Biochemist: This site on the sortase from the FCB group is crowded with charges, with aromatic and aliphatic side chains scattered among them. How does a small helical binder cover the nonpolar patches without stranding a charge?

Structural biologist: We can explore that through substitutions in a 77-residue minibinder. All the structures and binding changes here are computed, with none measured at the bench.

Biochemist: The target sequence is: MRLYHSSSVVVERPDLDHSRKYLDFGRGFYLTSILEQAQRYGDRFKRRGKDAWLNAYEFSYDETEWNVLRFDAYDKAWLDFISKCRAGEDDSNYDLVIGGIANDRVFLTLDRYLTGEITLSEALGLLEFVTPNIQYCVRSEEMLHRCLTYVESERL

The starting binder is: MTEEEKEDKKDLKELKKKFKKLKKLFDKNEGDEDEMAEVKMKTQRLVNKLVRNGRGDKKFFKEVVKLLREVDQELRQ

A model of the two together, with the target as the first chain:
């Protein structure tokens, strides 16, 4: 499948040293299948006076070979996992995490829950019908090297 | 003052310190992104703990959570 990653540099050989820690799914190389979303993320580098590159890859893996975690909704399991990752308390060994990242609507609901304005049950009810903004977080160097093949980069 | 109240007071003081540091890093436009990510994580841990206790300044916690969201958006790839 085709996946995209925006950066201030061309990333022909992704590695975990170029990733940020403590994001929604922890430390990893984050990719999207949605070209327009990757372009919007890239625009932030231009606003800072930096080069902006859209990197494209082909991604293929055998699900039986890798430790994969998939979230299909913003549910309690998703919330528990991202809470641990963002607080630096994740001790899982997944190679790949696939699921929704927080967007503006999801963030507002989480903020209300975290500040005690609404209960956990109310927050999950508000998120029940939200279509997840799916991203792919590759969390292991071996998977990056074996399953993700560089295709091209385009300057944004 | 109970032992729990003493701990919360310490944590709130530390949260205010982390919040000020995180805001400075975020506003600088040239801050170390690794340092910003580390301070963000520690700030997130503290606010999670204090919100669970149900005590404290809800307005301030909303400000902290808003800054954490803005930093997350800045650090995303």
């Amino acid at each position: 499948m085709r996946l995209y990653h925006s950066s201030s540099v061309v990333v022909e050989r992704p590695d975990l040293d170029h990733s940020r820690k403590y994001l929604d799914f922890g430390r990893g190389f984050y990719l999207t299948s949605i070209l327009e979303q990757a372009q919007r993320y890239g625009d932030r580098f231009k606003r800072r006076g930096k080069d902006a590159w859209l990197n494209a890859y082909e991604f293929s893996y055998d699900e039986t070979e890798w430790n994969v975690l998939r979230f299909d909704a913003y549910d309690k399991a998703w919330l528990d996992f991202i809470s641990k990752c963002r607080a630096g308390e994740d001790d899982s060994n997944y190679d790949l995490v696939i699921g929704g990242i927080a967007n503006d609507r999801v963030f507002l609901t989480l903020d209300r829950y975290l500040t005690g304005e609404i209960t956990l049950s109310e927050a999950l009810g508000l998120l029940e019908f939200v279509t997840p903004n799916i991203q792919y977080c590759v969390r292991s160097e071996e998977m990056l090297h074996r399953c993700l093949t560089y295709v091209e980069s385009e300057r944004l | 003052m109970t032992e729990e109240e003493k701990e919360d007071k310490k944590d709130l003081k530390e949260l205010k310190k982390k919040f000020k540091k995180l805001k400075k890093l975020f506003d600088k436009n040239e801050g170390d992104e690794d340092e910003m990510a580390e301070v963000k994580m520690k700030t997130q841990r503290l606010v999670n703990k204090l919100v669970r206790n149900g005590r404290g300044d809800k307005k301030f916690f909303k400000e902290v959570v808003k800054l954490l969201r803005e930093v997350d958006q800045e650090l995303r790839q």

Each mutant is compared with the running best, initially this sequence. What does Met41Gly do?

Structural biologist: The modelled interaction gets weaker. Met41, on the binder's second helix, lies against the target's Tyr22, Ala87 and Gly88. The mutant cannot be placed reliably, but glycine presumably gives up that packing and may loosen the helix.

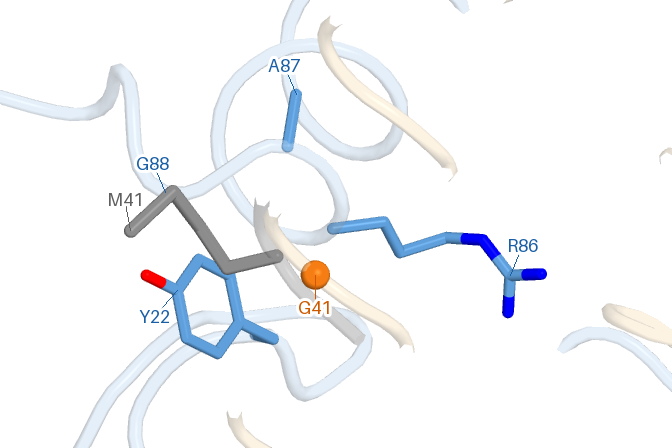
Met41Gly beside target Tyr22, Arg86, Ala87 and Gly88, with the old side chain gray, the new one orange and target residues blue. Dashes in these pictures mark polar contacts in a single prediction; a bond that most other predictions lack is treated as absent in the text.

Biochemist: And a bigger side chain, Met41Trp?

Structural biologist: Predicted binding is much weaker, again with no dependable placement. Since both shrinking and enlarging it hurt, I infer that this spot suits methionine's slim, flexible chain better than a rigid ring system.

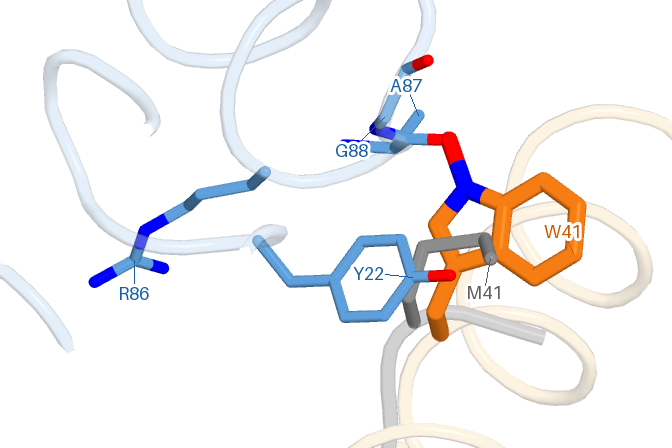
Met41Trp with target Tyr22, Arg86, Ala87 and Gly88.

Biochemist: What about Glu33Ser + Lys62Arg + Arg69Ala?

Structural biologist: That weakens the modelled interaction. In the running best, binder Glu33 pairs with target Arg48. On the binder's third helix, Lys62 touches the target's Thr115 and pairs with its Glu117, while Arg69 rests on its Phe107 and pairs with its Asp111. Serine and alanine cannot form salt bridges, but the new arrangement is uncertain and no single substitution can be blamed.

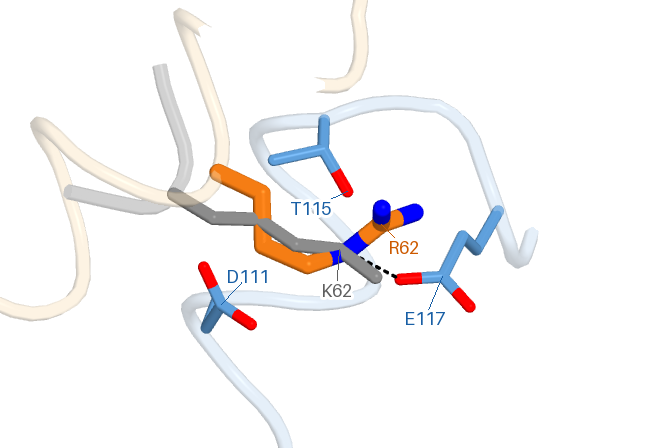
Lys62Arg with target Asp111, Thr115 and Glu117.

Biochemist: How does Glu33Leu + Glu38Thr + Met41Tyr fare?

Structural biologist: Its computed binding is weaker, and its position is unresolved. Leucine removes the charge facing target Arg48, threonine may be too short for Glu38's hydrogen bond to target Tyr22, and tyrosine puts another ring at binder position 41. Any of these could contribute.

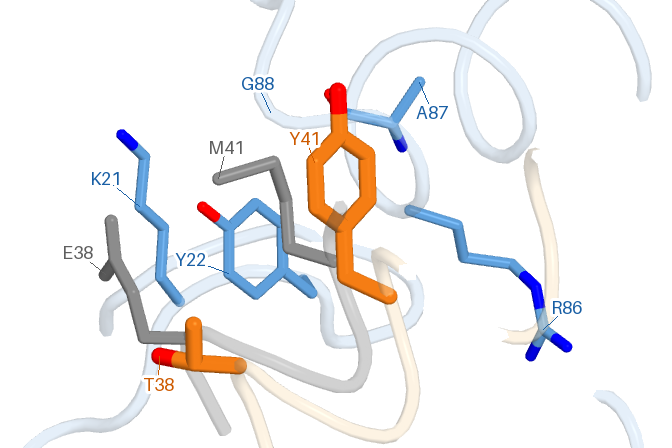
Met41Tyr and Glu38Thr with target Lys21, Tyr22, Arg86, Ala87 and Gly88.

Biochemist: Take Glu33Asp + Glu38Ala + Gln77Arg.

Structural biologist: The modelled interaction gets far weaker, with no trustworthy complex to inspect. Aspartate shortens the reach toward target Arg48, and alanine cannot hydrogen-bond to target Tyr22. The binder's terminal Gln77 packs and hydrogen-bonds with target His5, and arginine there may be unwelcome on a site already rich in arginines.

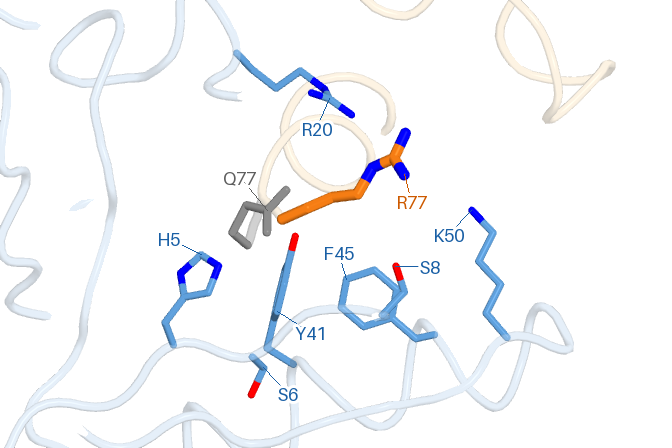
Gln77Arg with target His5, Ser6, Ser8, Arg20, Tyr41, Phe45 and Lys50.

Biochemist: What happens with Lys40Glu + Lys62Tyr + Gln77Leu?

Structural biologist: Predicted binding falls sharply. Lys40, on the binder's second helix, donates a hydrogen bond to the backbone of target Tyr22, which glutamate cannot do. The other substitutions remove the charge facing target Glu117 and the amide facing target His5. These are only candidate causes, as the mutant has no settled orientation.

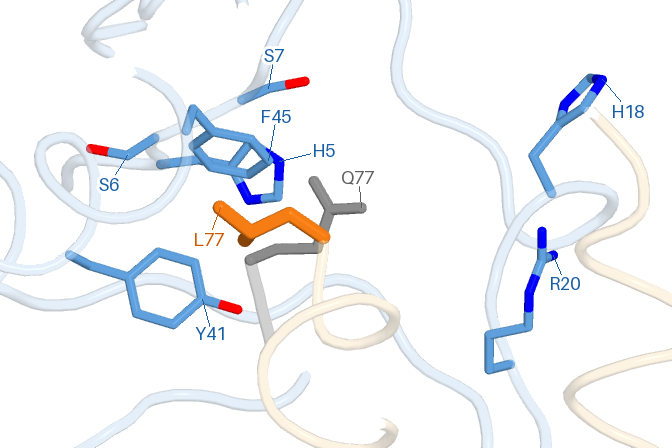
Gln77Leu with target His5, Ser6, Ser7, His18, Arg20, Tyr41 and Phe45.

Biochemist: And Lys40Leu alone?

Structural biologist: Much weaker in the model, with its placement in doubt. Binder Lys40 sits near target Arg86, so removing its charge might seem attractive. Yet leucine, like glutamate, cannot donate to the backbone of target Tyr22, and in this design that bond may outweigh the repulsion.

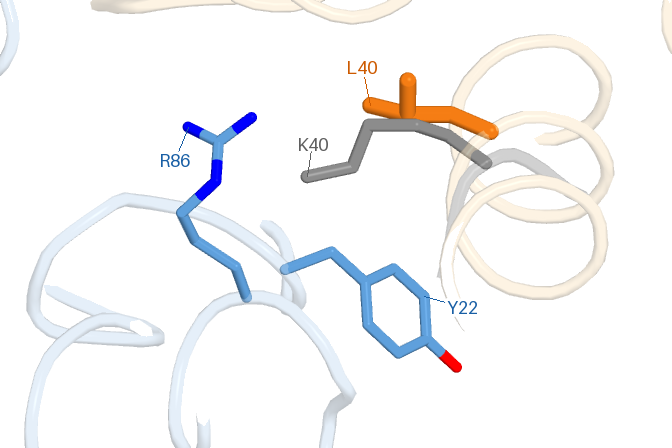
Lys40Leu with target Tyr22 and Arg86.

Biochemist: What does Glu74Gln change?

Structural biologist: The modelled interaction stays about the same. Glu74, on the binder's third helix, packs and forms a salt bridge with target Arg48, and its backbone hydrogen-bonds to target Arg44. Glutamine only grazes Arg48, while binder Glu38 gains packing on target Tyr22. That salt bridge therefore seems dispensable here, or its loss is offset. The starting design remains the running best.

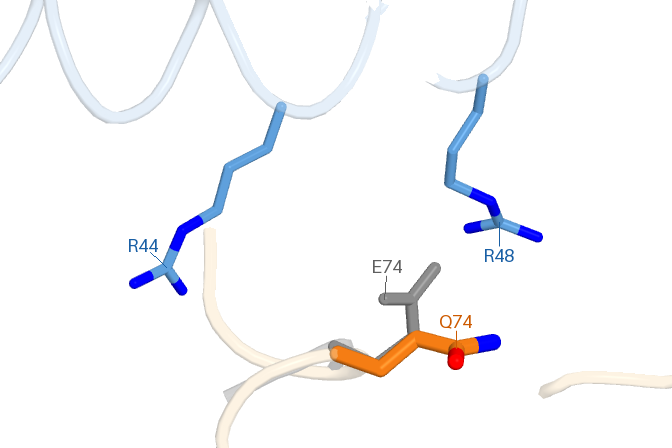
Glu74Gln with target Arg44 and Arg48.

Biochemist: How about Arg45Ser + Lys58Gln + Leu75Asp?

Structural biologist: Computed binding weakens. Binder Arg45 hydrogen-bonds to the backbone of target Ala87 and pairs with target Glu89, a span serine is unlikely to cover. Binder Lys58 only brushes target Thr115, as binder Leu75 does target Arg20, Leu23 and Arg44. Losing the arginine is a plausible cause, but it is not isolated and the mutant's contacts are uncertain.

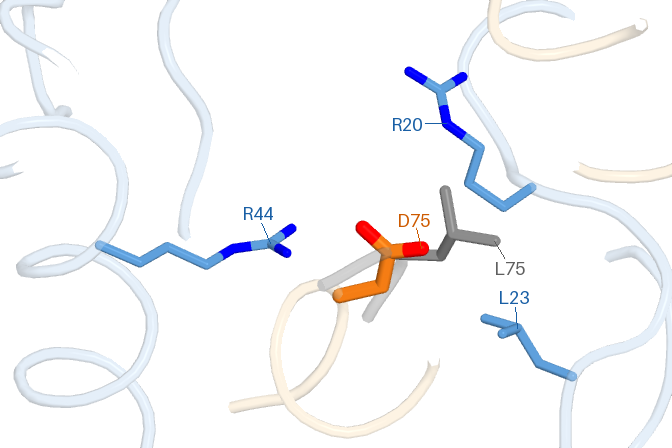
Leu75Asp, laid onto the earlier design's pose, with target Arg20, Leu23 and Arg44.

Biochemist: What comes of Asp34Trp?

Structural biologist: The modelled interaction gets much stronger, and this becomes the running best. Asp34, on the binder's second helix, has no lasting target contact, whereas tryptophan packs on target Lys21, probably because its broad ring suits lysine's hydrocarbon stem.

The interface also shifts. Binder Arg45 now packs on target Ala87, and binder Asn48 and Arg55 hydrogen-bond to the target's Ser83 backbone and Tyr113, respectively. Binder Glu38 loses its bond to target Tyr22, and binder Met41 and Val51 leave target Gly88 and Leu114. The gain may thus extend beyond the ring itself.

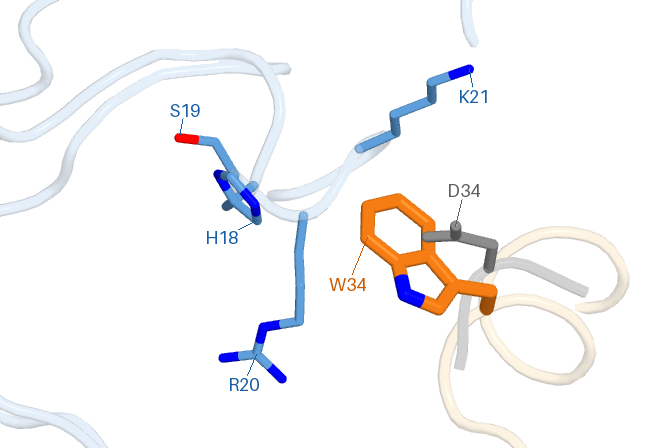
Asp34Trp with target His18, Ser19, Arg20 and Lys21.

Biochemist: With Trp34 in place, what does Gln44Ser do?

Structural biologist: It makes the predicted interaction far weaker. Gln44, on the binder's second helix, hydrogen-bonds to target Arg86 and packs against both it and Ala87. Serine keeps the packing but loses the bond, and a new salt bridge from binder Arg52 to target Glu89 does not compensate. Glutamine's longer polar reach appears important.

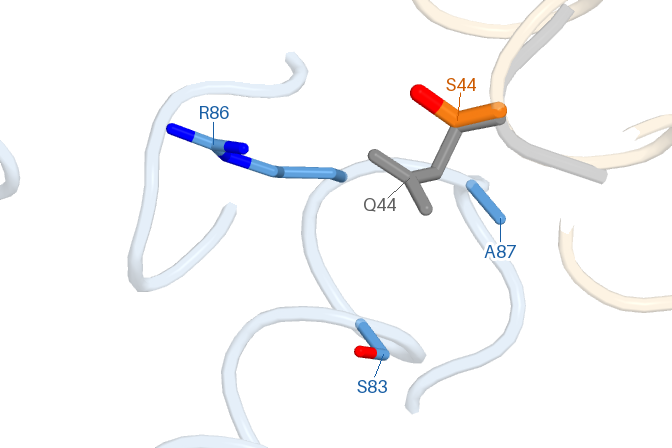
Gln44Ser with target Ser83, Arg86 and Ala87.

Biochemist: And Ala37Met + Asn48Arg + Arg69Glu?

Structural biologist: Modelled binding is far weaker, and no reliable arrangement emerges. Binder Ala37 just skims target Lys21 and Tyr22, while binder Asn48 fits against target Ser83 and bonds to its backbone, so larger residues might crowd either spot. Arg69Glu replaces the salt-bridge partner of target Asp111 with a like charge. Their effects cannot be separated.

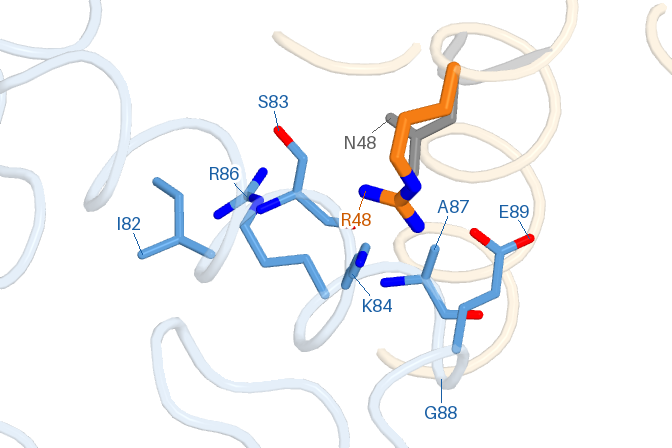
Asn48Arg, laid onto the earlier design's pose, with target Ile82, Ser83, Lys84, Arg86, Ala87, Gly88 and Glu89.

Biochemist: What about Arg76Lys?

Structural biologist: The modelled interaction strengthens, giving a new running best. In the binder's tail, Arg76 pairs with target Asp104 and rests on target Phe107. Lysine keeps the salt bridge but trades Phe107 for packing and a backbone hydrogen bond with target Arg44.

Meanwhile, binder Glu33 loses salt bridges to target Arg44 and Arg48, binder Leu75 loses its backbone bond to Arg44, and binder Arg69 nears the like charge of target Arg86. The slimmer lysine may let the tail settle better, but the contacts do not clearly explain the gain.

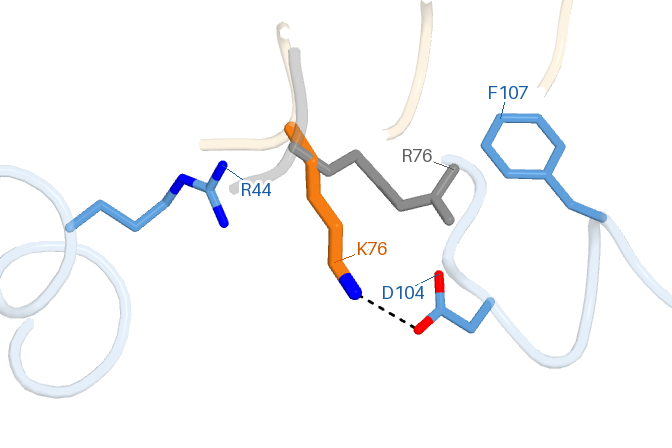
Arg76Lys with target Arg44, Asp104 and Phe107.

Biochemist: On that background, how does Glu33Leu fare by itself?

Structural biologist: Predicted binding gets much weaker. Binder Glu33 now forms a salt bridge with target Arg20, which leucine cannot supply. The mutant's placement is doubtful, but the result suggests that an acid belongs beside this cluster of target arginines.

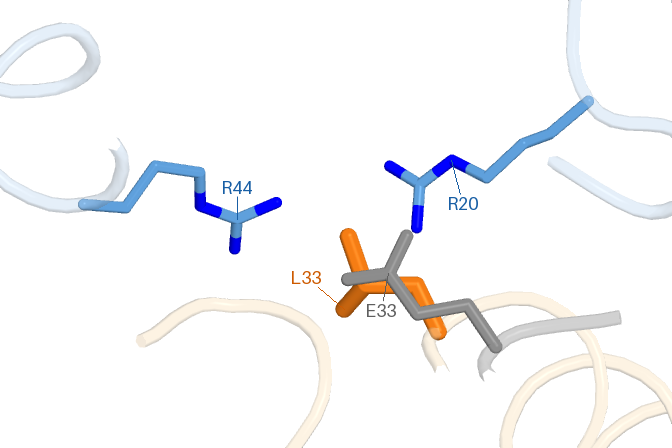
Glu33Leu with target Arg20 and Arg44.

Biochemist: Consider Asn29Gly + Val65Ile + Leu75Tyr.

Structural biologist: The modelled interaction gets stronger, and all three carry forward into the running best. Binder Leu75 only grazes target Arg20, whereas tyrosine packs on the target's Arg20 and Leu23 and hydrogen-bonds to its Lys21 backbone. In a binder loop, Gly29 gives up asparagine's faint contact with target Arg48. Binder Ile65 keeps valine's packing on target Asp111 but not on Leu114.

The backbones of binder Lys76 and Gln77 gain bonds to target Arg20 and Tyr41, respectively, while binder Lys40 loses its bond and packing with target Tyr22. Tyrosine's mix of ring and polar group is an appealing explanation, though its share is not isolated.

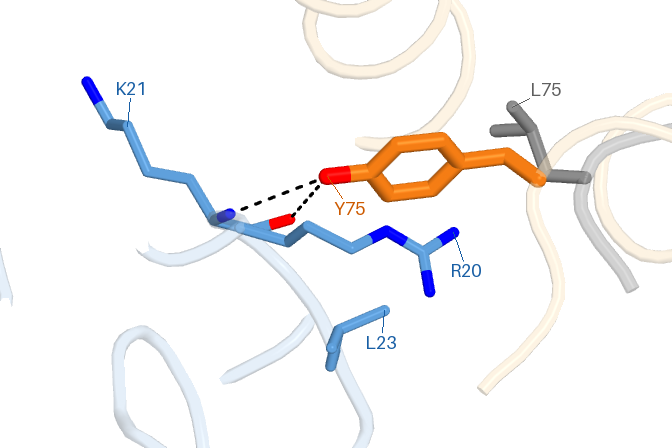
Leu75Tyr with target Arg20, Lys21 and Leu23.

Biochemist: What does Glu33Asp + Gln44Leu + Asp72Asn give?

Structural biologist: A far weaker modelled interaction. Binder Asp33 still pairs with target Arg20. Binder Leu44 still touches target Arg86 but loses the hydrogen bond and the contact with target Ala87. Binder Asn72 stays on target Phe107 without aspartate's salt bridge to Arg86. Binder Asn48, Lys62 and Ile65 also lose their holds on target Ser83, Thr115 and Asp111, respectively. Depriving Arg86 of polar partners would fit the Gln44Ser result, though that remains an inference.

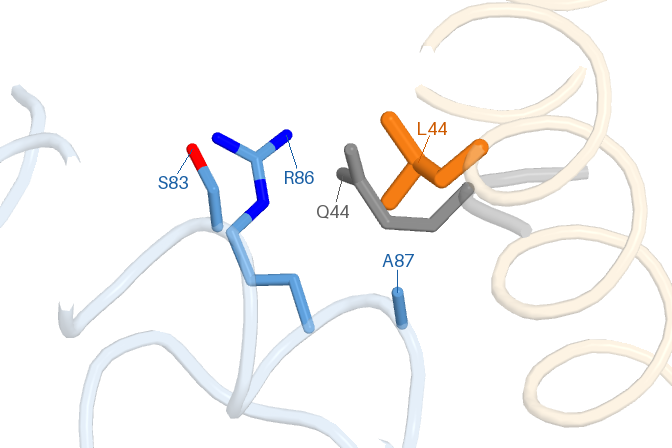
Gln44Leu with target Ser83, Arg86 and Ala87.

Biochemist: Which design is best overall?

Structural biologist: The one carrying Asn29Gly + Asp34Trp + Val65Ile + Leu75Tyr + Arg76Lys. Its interface is confidently modelled, and its predicted binding is much stronger than the starting design's.

Its sequence is: MTEEEKEDKKDLKELKKKFKKLKKLFDKGEGDEWEMAEVKMKTQRLVNKLVRNGRGDKKFFKEVIKLLREVDQEYKQ

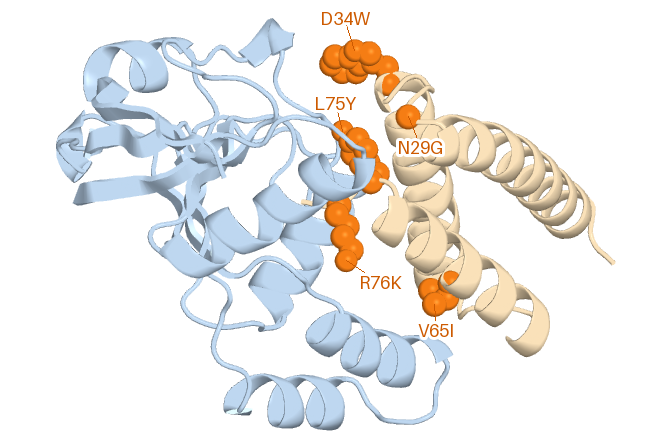
The whole final complex, with the target pale blue, the binder pale orange and side chains that differ from the start as orange spheres.

Biochemist: So what does this target want from a binder?

Structural biologist: The predictions favor aromatic residues against the target's loop from Arg20 to Leu23: tryptophan at binder position 34 and, less certainly, tyrosine at 75. They favor flexible methionine at 41 against target Tyr22 and Ala87, and lysine over arginine at 76. Target arginines appear to need polar partners, with binder Glu33 facing Arg20, and binder Gln44 and probably Asp72 facing Arg86. Binder Arg45, Asn48, Lys62 and Arg69 also carry contacts, though none is tested alone, while Glu74's charge seems optional in the starting design.

In the binder, the predictions argue against glycine or bulky rings at 41, serine at 44, and leucine at 33 or 40, although Lys40's bond to target Tyr22 is absent from the best design. They favor adding packing where the binder makes little contact while keeping the target's arginines paired.